User: The target is a bacterial Big-1 domain-containing protein: MVTVQVRWKGSNQPVKGSRVALGFDGLDRGVTSPQYTDSNGEARFSGSGTGEVYVDGTTRYTGRLDGRIVVYIPGP

The starting nanobody, numbered sequentially along its chain: EVQLQESGGGLVQAGGSLRLSCAASGSVSFIPFMGWYRQAPGKQREVVAVISSGGRADYVDSVKGRFTISRDNAKNTVYLQMNSLKPEDTAVYYCNVIIFRDTASEEWGKGTLVTVSS

Modelled complex:
């Protein structure tokens, strides 16, 4: 289980409606279907591993993909 | 629409080297993964090497230490340096990318033949 929370870097407020996906490393590499963040700025994915978090087509995190990950995007 | 242009295949003697290239062009916005796959006659297509947008590479065991995958993100190009080639490496090599626009999609090259003679 991976929970990604997206927040505005400026205001530190949750971002609703961001398009989030995970890229998992390995020979069986894959990219998840996109999930859009809810009113708490959260999107949820099954699975775990290592790789990257993409928010609106931009890599915002690289490392272990397990549990809760908070990422920031530029703006308000 | 994405186009994959492969080059570098050919005939080489065992122990030799080849460098494959594949450039992705067209409606390319973000490419999370690039890779090389191969299919020998009468066999299933198998993964050879993959590389993430961050440059982390993974290899099938049979090519570790002999093949090196790399990518140039500015050119949307993936490379496969193949050293110490063996006759068992003979196959059609396919470029593969995962492109992320609205959704993730997978695109394949047409393949380039690598023949390794003894």
């Amino acid at each position: 289980m991976v929970t990604v929370q997206v927040r505005w870097k400026g205001s530190n407020q949750p971002v609703k409606g961001s398009r989030v996906a995970l890229g998992f490393d390995g020979l069986d590499r894959g990219v998840t279907s996109p999930q859009y963040t809810d009113s708490n700025g959260e999107a949820r994915f099954s699975g775990s591993g290592t790789g990257e978090v993409y928010v609106d087509g931009t890599t915002r995190y690289t490392g272990r993909l397990d549990g809760r990950i908070v990422v920031y995007i530029p703006g308000p | 629409e994405v186009q994959l242009q492969e080059s570098g295949g050919g005939l080489v003697q065992a122990g030799g080297s080849l460098r494959l290239s594949c450039a992705a062009s067209g409606s390319v916005s973000f490419i999370p993964f690039m890779g090389w796959y191969r299919q020998a006659p009468g066999k299933q297509r198998e993964v050879v090497a993959v590389i993430s947008s961050g440059g982390r590479a993974d290899y099938v065991d049979s090519v570790k230490g002999r093949f090196t995958i790399s990518r140039d993100n500015a050119k949307n190009t993936v490379y496969l340096q193949m050293n110490s080639l063996k006759p068992e490496d003979t196959a059609v090599y396919y470029c593969n990318v995962i492109i992320f626009r609205d959704t993730a999609s997978e695109e394949w090259g047409k393949g380039t033949l690598v023949t390794v003679s003894s």

Model: Every structure and outcome here comes from a prediction model, and none is a laboratory measurement.

User: The first mutant carries Phe100→His and Ala104→Ile in the nanobody's CDR3. Phe100 lies against the target's Arg19, Ala21 and Val31, and Ala104 also meets Val31. What happens?

Model: Computed binding goes down, so the starting design remains the current lead. His100 keeps target Ala21 and hydrogen-bonds to the Thr32 backbone, but leaves Arg19 and Val31. Ile104 still touches Val31. Reduced cover over that nonpolar valine may be the cost.

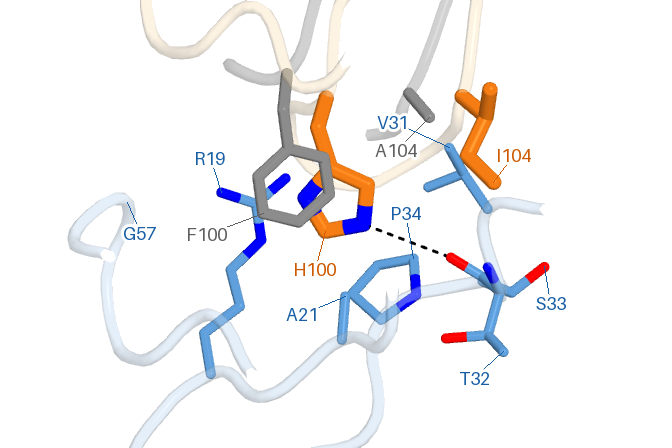
Phe100→His and Ala104→Ile near Arg19, Ala21, Val31 and Thr32, with old side chains gray, new ones orange and target residues blue. Dashes in these pictures mark polar contacts in a single prediction; the text counts only contacts that most of the models share.

User: What about Ser53→Arg in CDR2 with Glu106→Trp in CDR3? Ser53 hydrogen-bonds to target Glu52, and Glu106 forms a salt bridge with target Arg29.

Model: The pair is predicted to weaken binding sharply. Arg53 only grazes the target, and Trp106 finds no stable partner. The nanobody's Tyr37 and Asn96 also lose their hydrogen bonds to Arg29. Although its Asp58 picks up that arginine, dismantling the original polar network probably hurts.

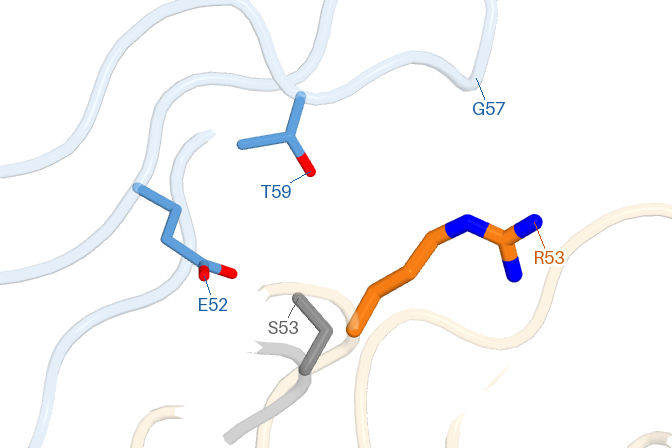
Ser53→Arg beside target Glu52, Gly57 and Thr59.

User: Next come Phe30→Lys and Phe33→Trp in CDR1, plus Gly54→Arg. On the target, Phe30 touches Tyr54 and Gly57, Phe33 covers Gly23 through Asp25, Arg29 and Val31, and Gly54's backbone bonds to Glu52.

Model: This mutant ranks far worse, and the model cannot place it reliably. With no trustworthy contacts, no single substitution can be blamed.

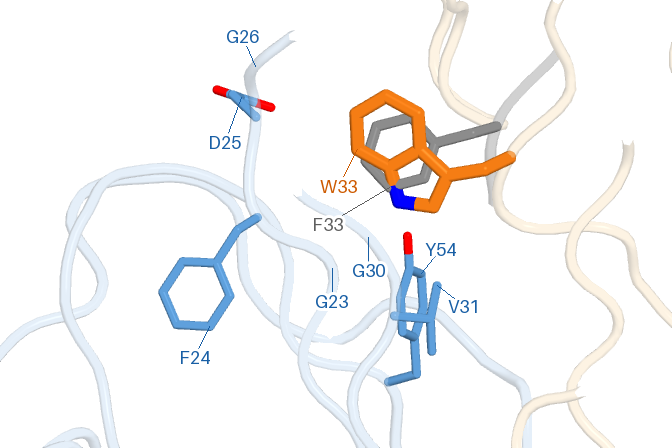
Phe33→Trp with target Gly23, Phe24, Asp25 and Val31.

User: And Ile98→Met with Phe100→Glu? In CDR3, Ile98 rests against target Arg29 and Val31, and Phe100 against Arg19, Ala21 and Val31.

Model: Computed binding is about level, and the current lead stays. Met98 touches target Gly30 and Val31. Glu100 forms a salt bridge with Arg19 while keeping Ala21 and Val31, suggesting that position 100 can do without a ring.

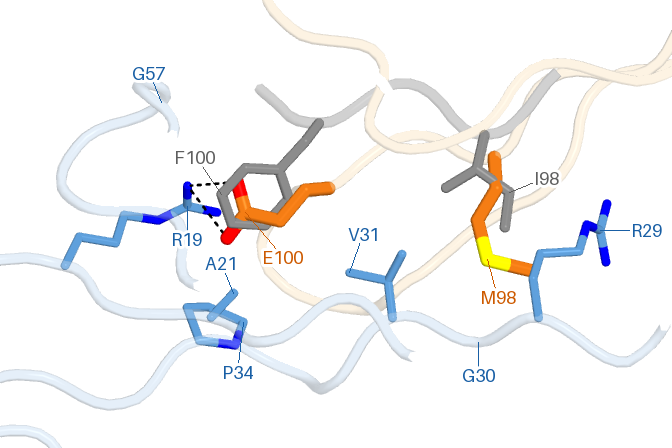
Ile98→Met and Phe100→Glu near target Arg19, Ala21, Gly30 and Val31.

User: How does Phe33→Trp fare with Tyr59→Phe? Phe33 sits among target Gly23, Asp25, Arg29 and Val31, while Tyr59 in CDR2 only brushes Leu27.

Model: It underperforms in silico. Trp33 keeps target Asp25 and Arg29, bonding to the latter's backbone, but loses Gly23, Phe24 and Val31. Phe59 stays peripheral, so the likelier cause is a larger ring fitting poorly at 33.

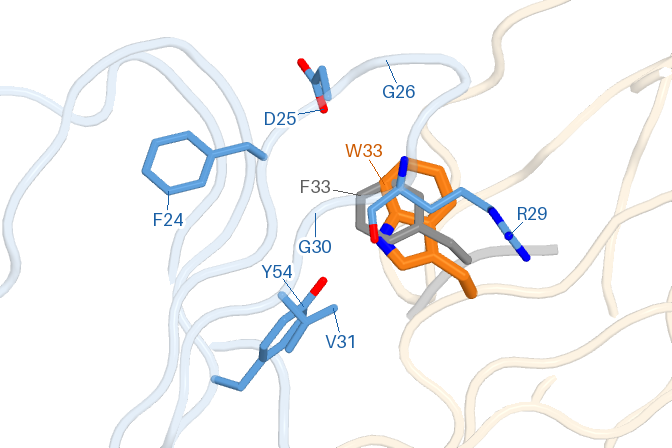
Phe33→Trp among target Asp25, Arg29 and Val31.

User: What of Asn96→Ser with Ile98→Met? Asn96, in CDR3, hydrogen-bonds to target Arg29, and Ile98 touches Arg29 and Val31.

Model: Computed binding goes down steeply. Ser96 hardly reaches the target's arginine, and Met98 holds only Val31. Since Met98 was tolerated alongside Glu100, suspicion falls on the shorter serine, or on this pairing.

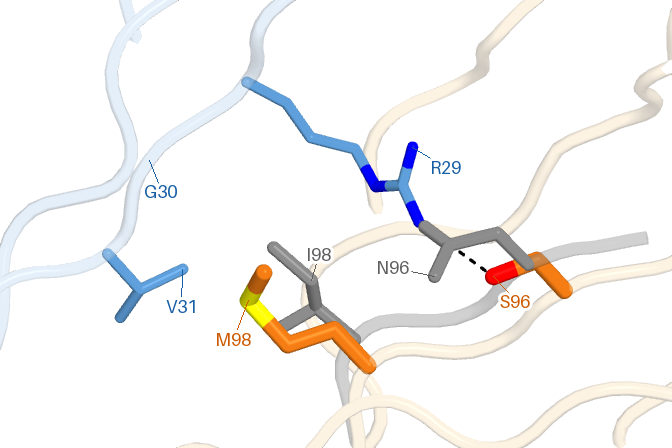
Asn96→Ser and Ile98→Met by target Arg29 and Val31.

User: Suppose Asn96→Ser comes with Ile98→Val, changing those same contacts with target Arg29 and Val31?

Model: That ranks worse than the current lead, though less severely. Ser96 does bond to target Arg29 here, but Val98 touches only Arg29 and loses Val31. Isoleucine's extra carbon may help it span both.

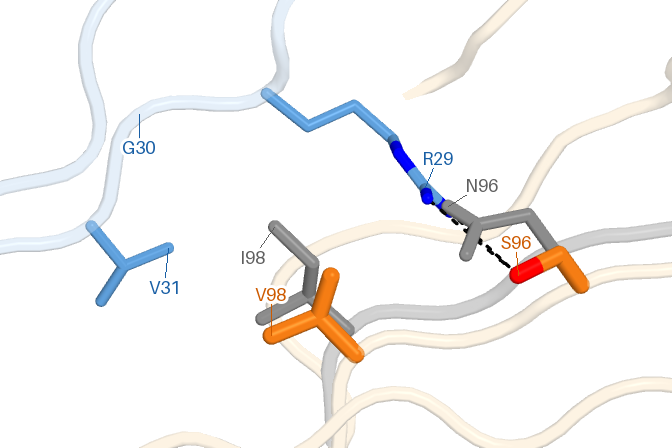
Asn96→Ser and Ile98→Val by target Arg29 and Val31.

User: Now Asp58→Ser in CDR2 and Ala104→Pro. Asp58 touches target Gly26 and Leu27 and bonds to the Gly26 backbone; Ala104 meets Val31.

Model: These are predicted to strengthen binding, and the mutant becomes the current lead. Ser58 keeps both target neighbors without the hydrogen bond, and Pro104 stays against Val31. Removing a negative charge near target Asp25 may help, as may stiffening CDR3 with proline, but their effects cannot be separated.

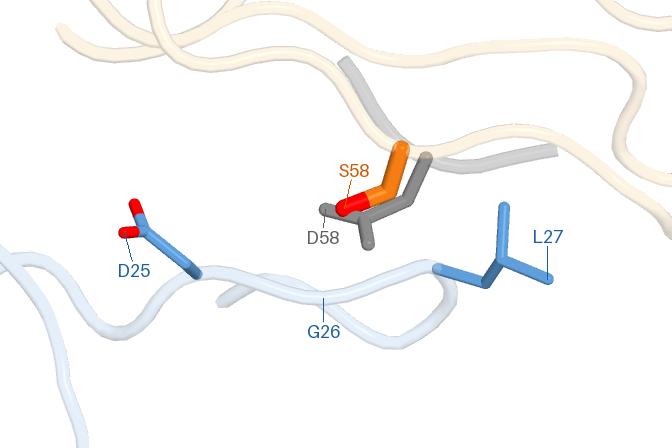
Asp58→Ser beside target Asp25, Gly26 and Leu27.

User: From there, what do Phe30→His and Ile98→Tyr do? Phe30 contacts target Tyr54 and Gly57, and Ile98 contacts Arg29 and Val31.

Model: The mutant underperforms badly in silico. His30 keeps target Tyr54 but loses Gly57, while Tyr98 retains both partners. Such small contact changes hardly explain the drop; greater polarity at 30 or bulk at 98 might contribute.

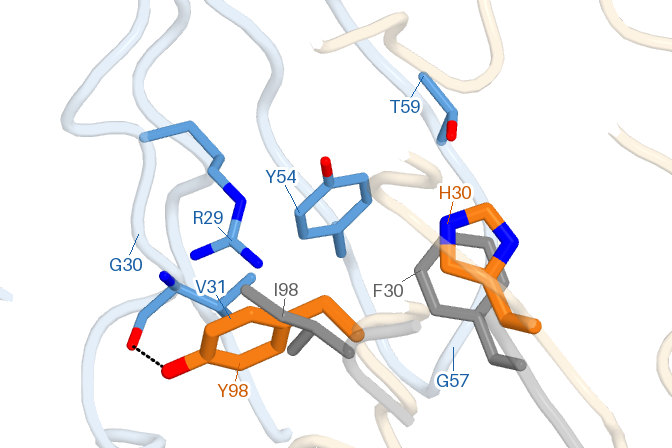
Phe30→His and Ile98→Tyr with target Arg29, Val31, Tyr54 and Gly57.

User: And Gly54→Ala with Thr103→Gly? Gly54's backbone bonds to target Glu52, while Thr103 in CDR3 now only skims target Pro34.

Model: Computed binding goes up, making this the current lead. Ala54 nestles against target Glu52, although the hydrogen bonds to it from nanobody positions 53 and 54 disappear. Gly103 remains marginal, but neighboring Pro104 gains target Thr32. Closer packing in either loop could be responsible.

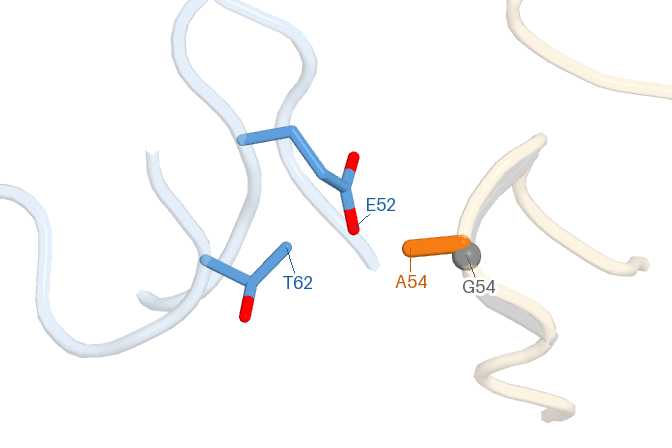
Gly54→Ala near target Glu52 and Thr62.

User: What about Val28→Thr in CDR1 and Asp102→Gly in CDR3? Val28 has no lasting target contact, and Asp102 lightly brushes Arg19 and Pro34.

Model: It ranks about the same and is not carried forward. Both new residues remain peripheral, which probably explains the tolerance. The nanobody's Arg101 loses its backbone bond to target Arg19 without evident cost.

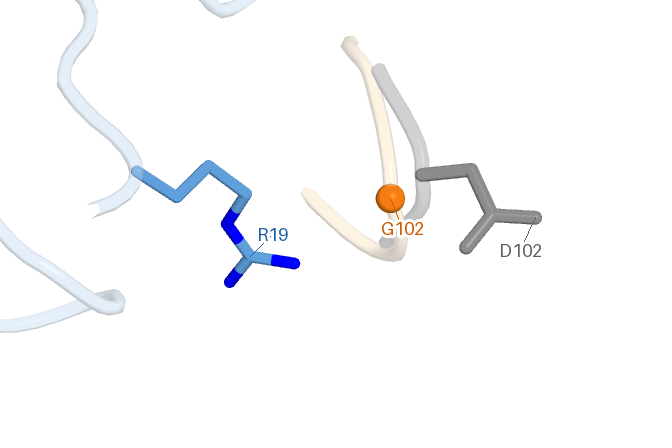
Asp102→Gly near target Arg19.

User: Next are Pro32→Ile and Phe33→Leu in CDR1. Pro32 lies against target Val31 and Tyr54, and Phe33 reaches from Gly23 to Val31.

Model: Computed binding goes down a long way. Ile32 keeps proline's partners, but Leu33 holds only target Val31. The nanobody's Phe30 loses Tyr54 and Gly57, and its Tyr37 releases Arg29. The proline and phenyl ring may together seat the whole loop.

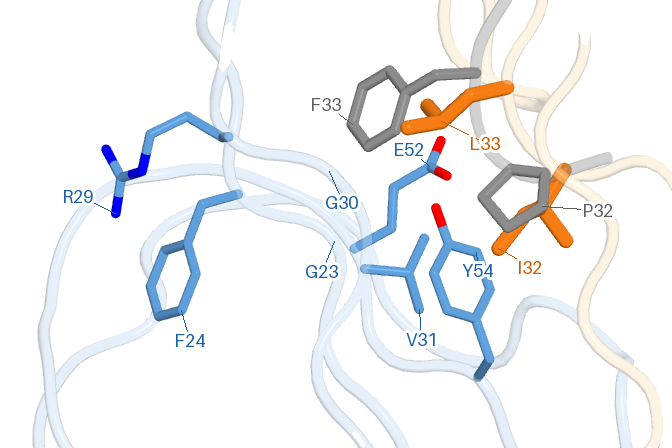
Pro32→Ile and Phe33→Leu with target Gly23, Arg29, Val31 and Tyr54.

User: How about Phe30→Tyr with Pro32→Glu? Both old residues touch target Tyr54, with Phe30 also on Gly57 and Pro32 on Val31.

Model: They are predicted to weaken binding greatly, and no dependable bound arrangement emerges. A charge against the target's valine and tyrosine could be costly, but there are no contacts to confirm that.

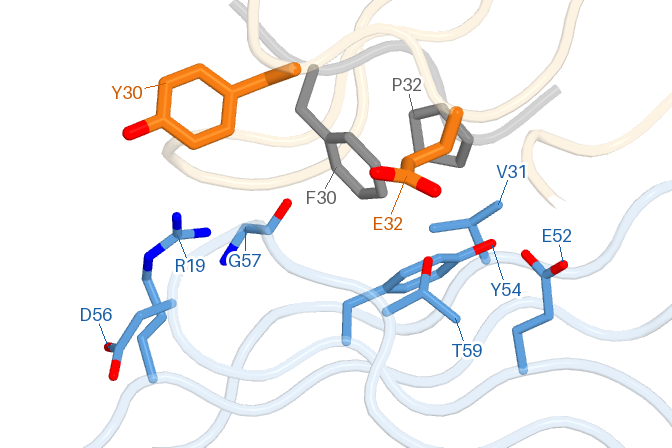
Phe30→Tyr and Pro32→Glu near target Val31, Tyr54 and Gly57.

User: Then Ser53→Ala, Phe100→Leu and Glu106→Asp together? In the current lead, Ser53 bonds to target Thr59, Phe100 touches Arg19, Ala21, Val31 and Pro34, and Glu106 pairs with Arg29.

Model: This mutant outperforms in silico and takes over as the current lead. Ala53 makes little contact, Leu100 touches only target Val31, and Asp106 preserves the salt bridge. Nearby, the nanobody's Ala54 regains a backbone bond to Glu52, and its Arg56 leans on that glutamate. Smaller side chains may let CDR2 settle better, though none earns individual credit.

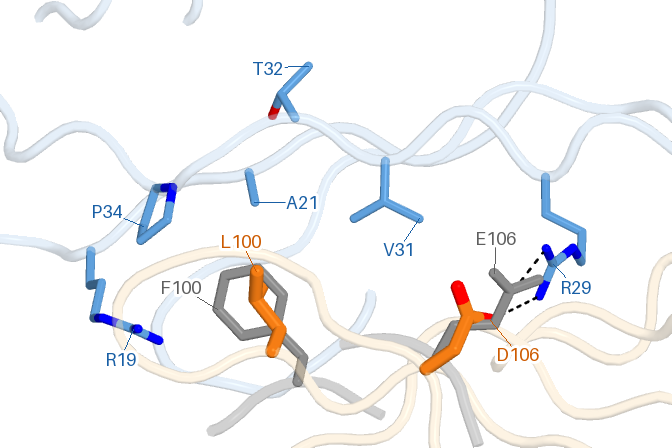
Phe100→Leu and Glu106→Asp with target Arg19, Arg29 and Val31.

User: What happens with Phe30→Val and Phe33→Val? The rings now touch target Tyr54 and Gly57, and Gly23, Arg29 and Val31, respectively.

Model: The result ranks much worse. Val30 retains only target Gly57, and Val33 only Arg29. Valine is hydrophobic too, but seems too short to cover these surfaces.

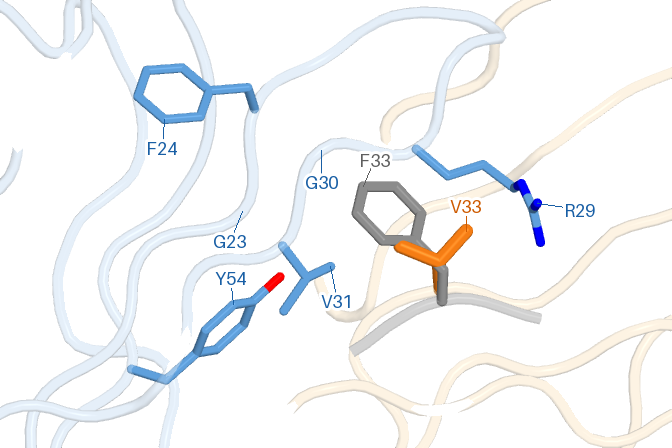
Phe33→Val among target Gly23, Arg29 and Val31.

User: And Phe30→Asp, Pro32→Ala and Phe33→Tyr? The old trio covers target Tyr54, Gly57, Val31, Gly23 and Arg29.

Model: Computed binding goes down heavily. Asp30 trades its partners for a salt bridge with target Arg19, and Ala32 keeps only Tyr54. Tyr33 bonds to the Gly23 and Phe24 backbone and keeps Val31, but loses Arg29. The new polar links apparently cannot replace the lost packing.

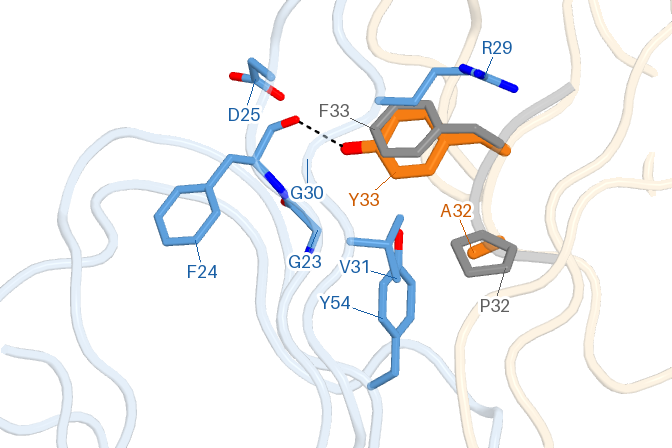
Pro32→Ala and Phe33→Tyr with target Gly23, Phe24, Val31 and Tyr54.

User: What about Ala53→Trp with Leu100→Lys? Ala53 just grazes target Glu52, Tyr54 and Thr59, while Leu100 rests on Val31.

Model: It underperforms by a wide margin in silico. Trp53 gains no real contact, Lys100 has no settled partner, and the nanobody's Tyr37, Asn96 and Ile98 all lose target Arg29. Lysine may be repelled by target Arg19, or the bulk at 53 may displace the nanobody.

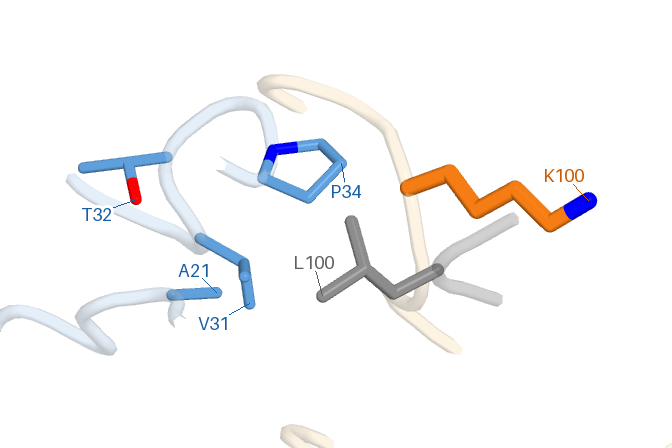
Leu100→Lys near target Ala21, Val31 and Pro34.

User: Which design comes out best overall?

Model: The current lead, which ranks far better than the start and has a confidently predicted interface. It carries Ser53→Ala, Gly54→Ala, Asp58→Ser, Phe100→Leu, Thr103→Gly, Ala104→Pro and Glu106→Asp.

Its sequence is: EVQLQESGGGLVQAGGSLRLSCAASGSVSFIPFMGWYRQAPGKQREVVAVISAAGRASYVDSVKGRFTISRDNAKNTVYLQMNSLKPEDTAVYYCNVIILRDGPSDEWGKGTLVTVSS

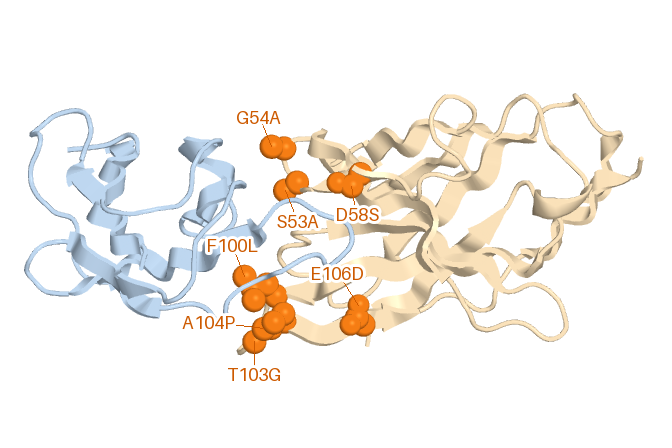
The final complex, with the target pale blue, the nanobody pale orange and substituted side chains as orange spheres.

User: So what does this target want from a binder?

Model: The predictions favor surrounding the target's Arg29 with hydrogen bonds from nanobody Tyr37 and Asn96 and an acidic side chain at 106. They favor nonpolar cover for target Val31 from Pro32, Phe33, Ile98, Leu100 and Pro104, with Phe30 and Pro32 against target Tyr54. The nanobody's Val47 and Val50 cover target Leu27.

In CDR2, small uncharged residues do well at 53, 54 and 58, leaving Ser52 and the Ala54 backbone to bond with target Glu52, and Arg56 to pair with target Asp25.

The predictions argue against replacing the nanobody's Phe30, Pro32 or Phe33, shortening Asn96, or putting bulk at 53 or lysine at 100. Because the substitutions came in groups, these preferences for individual positions remain inferences.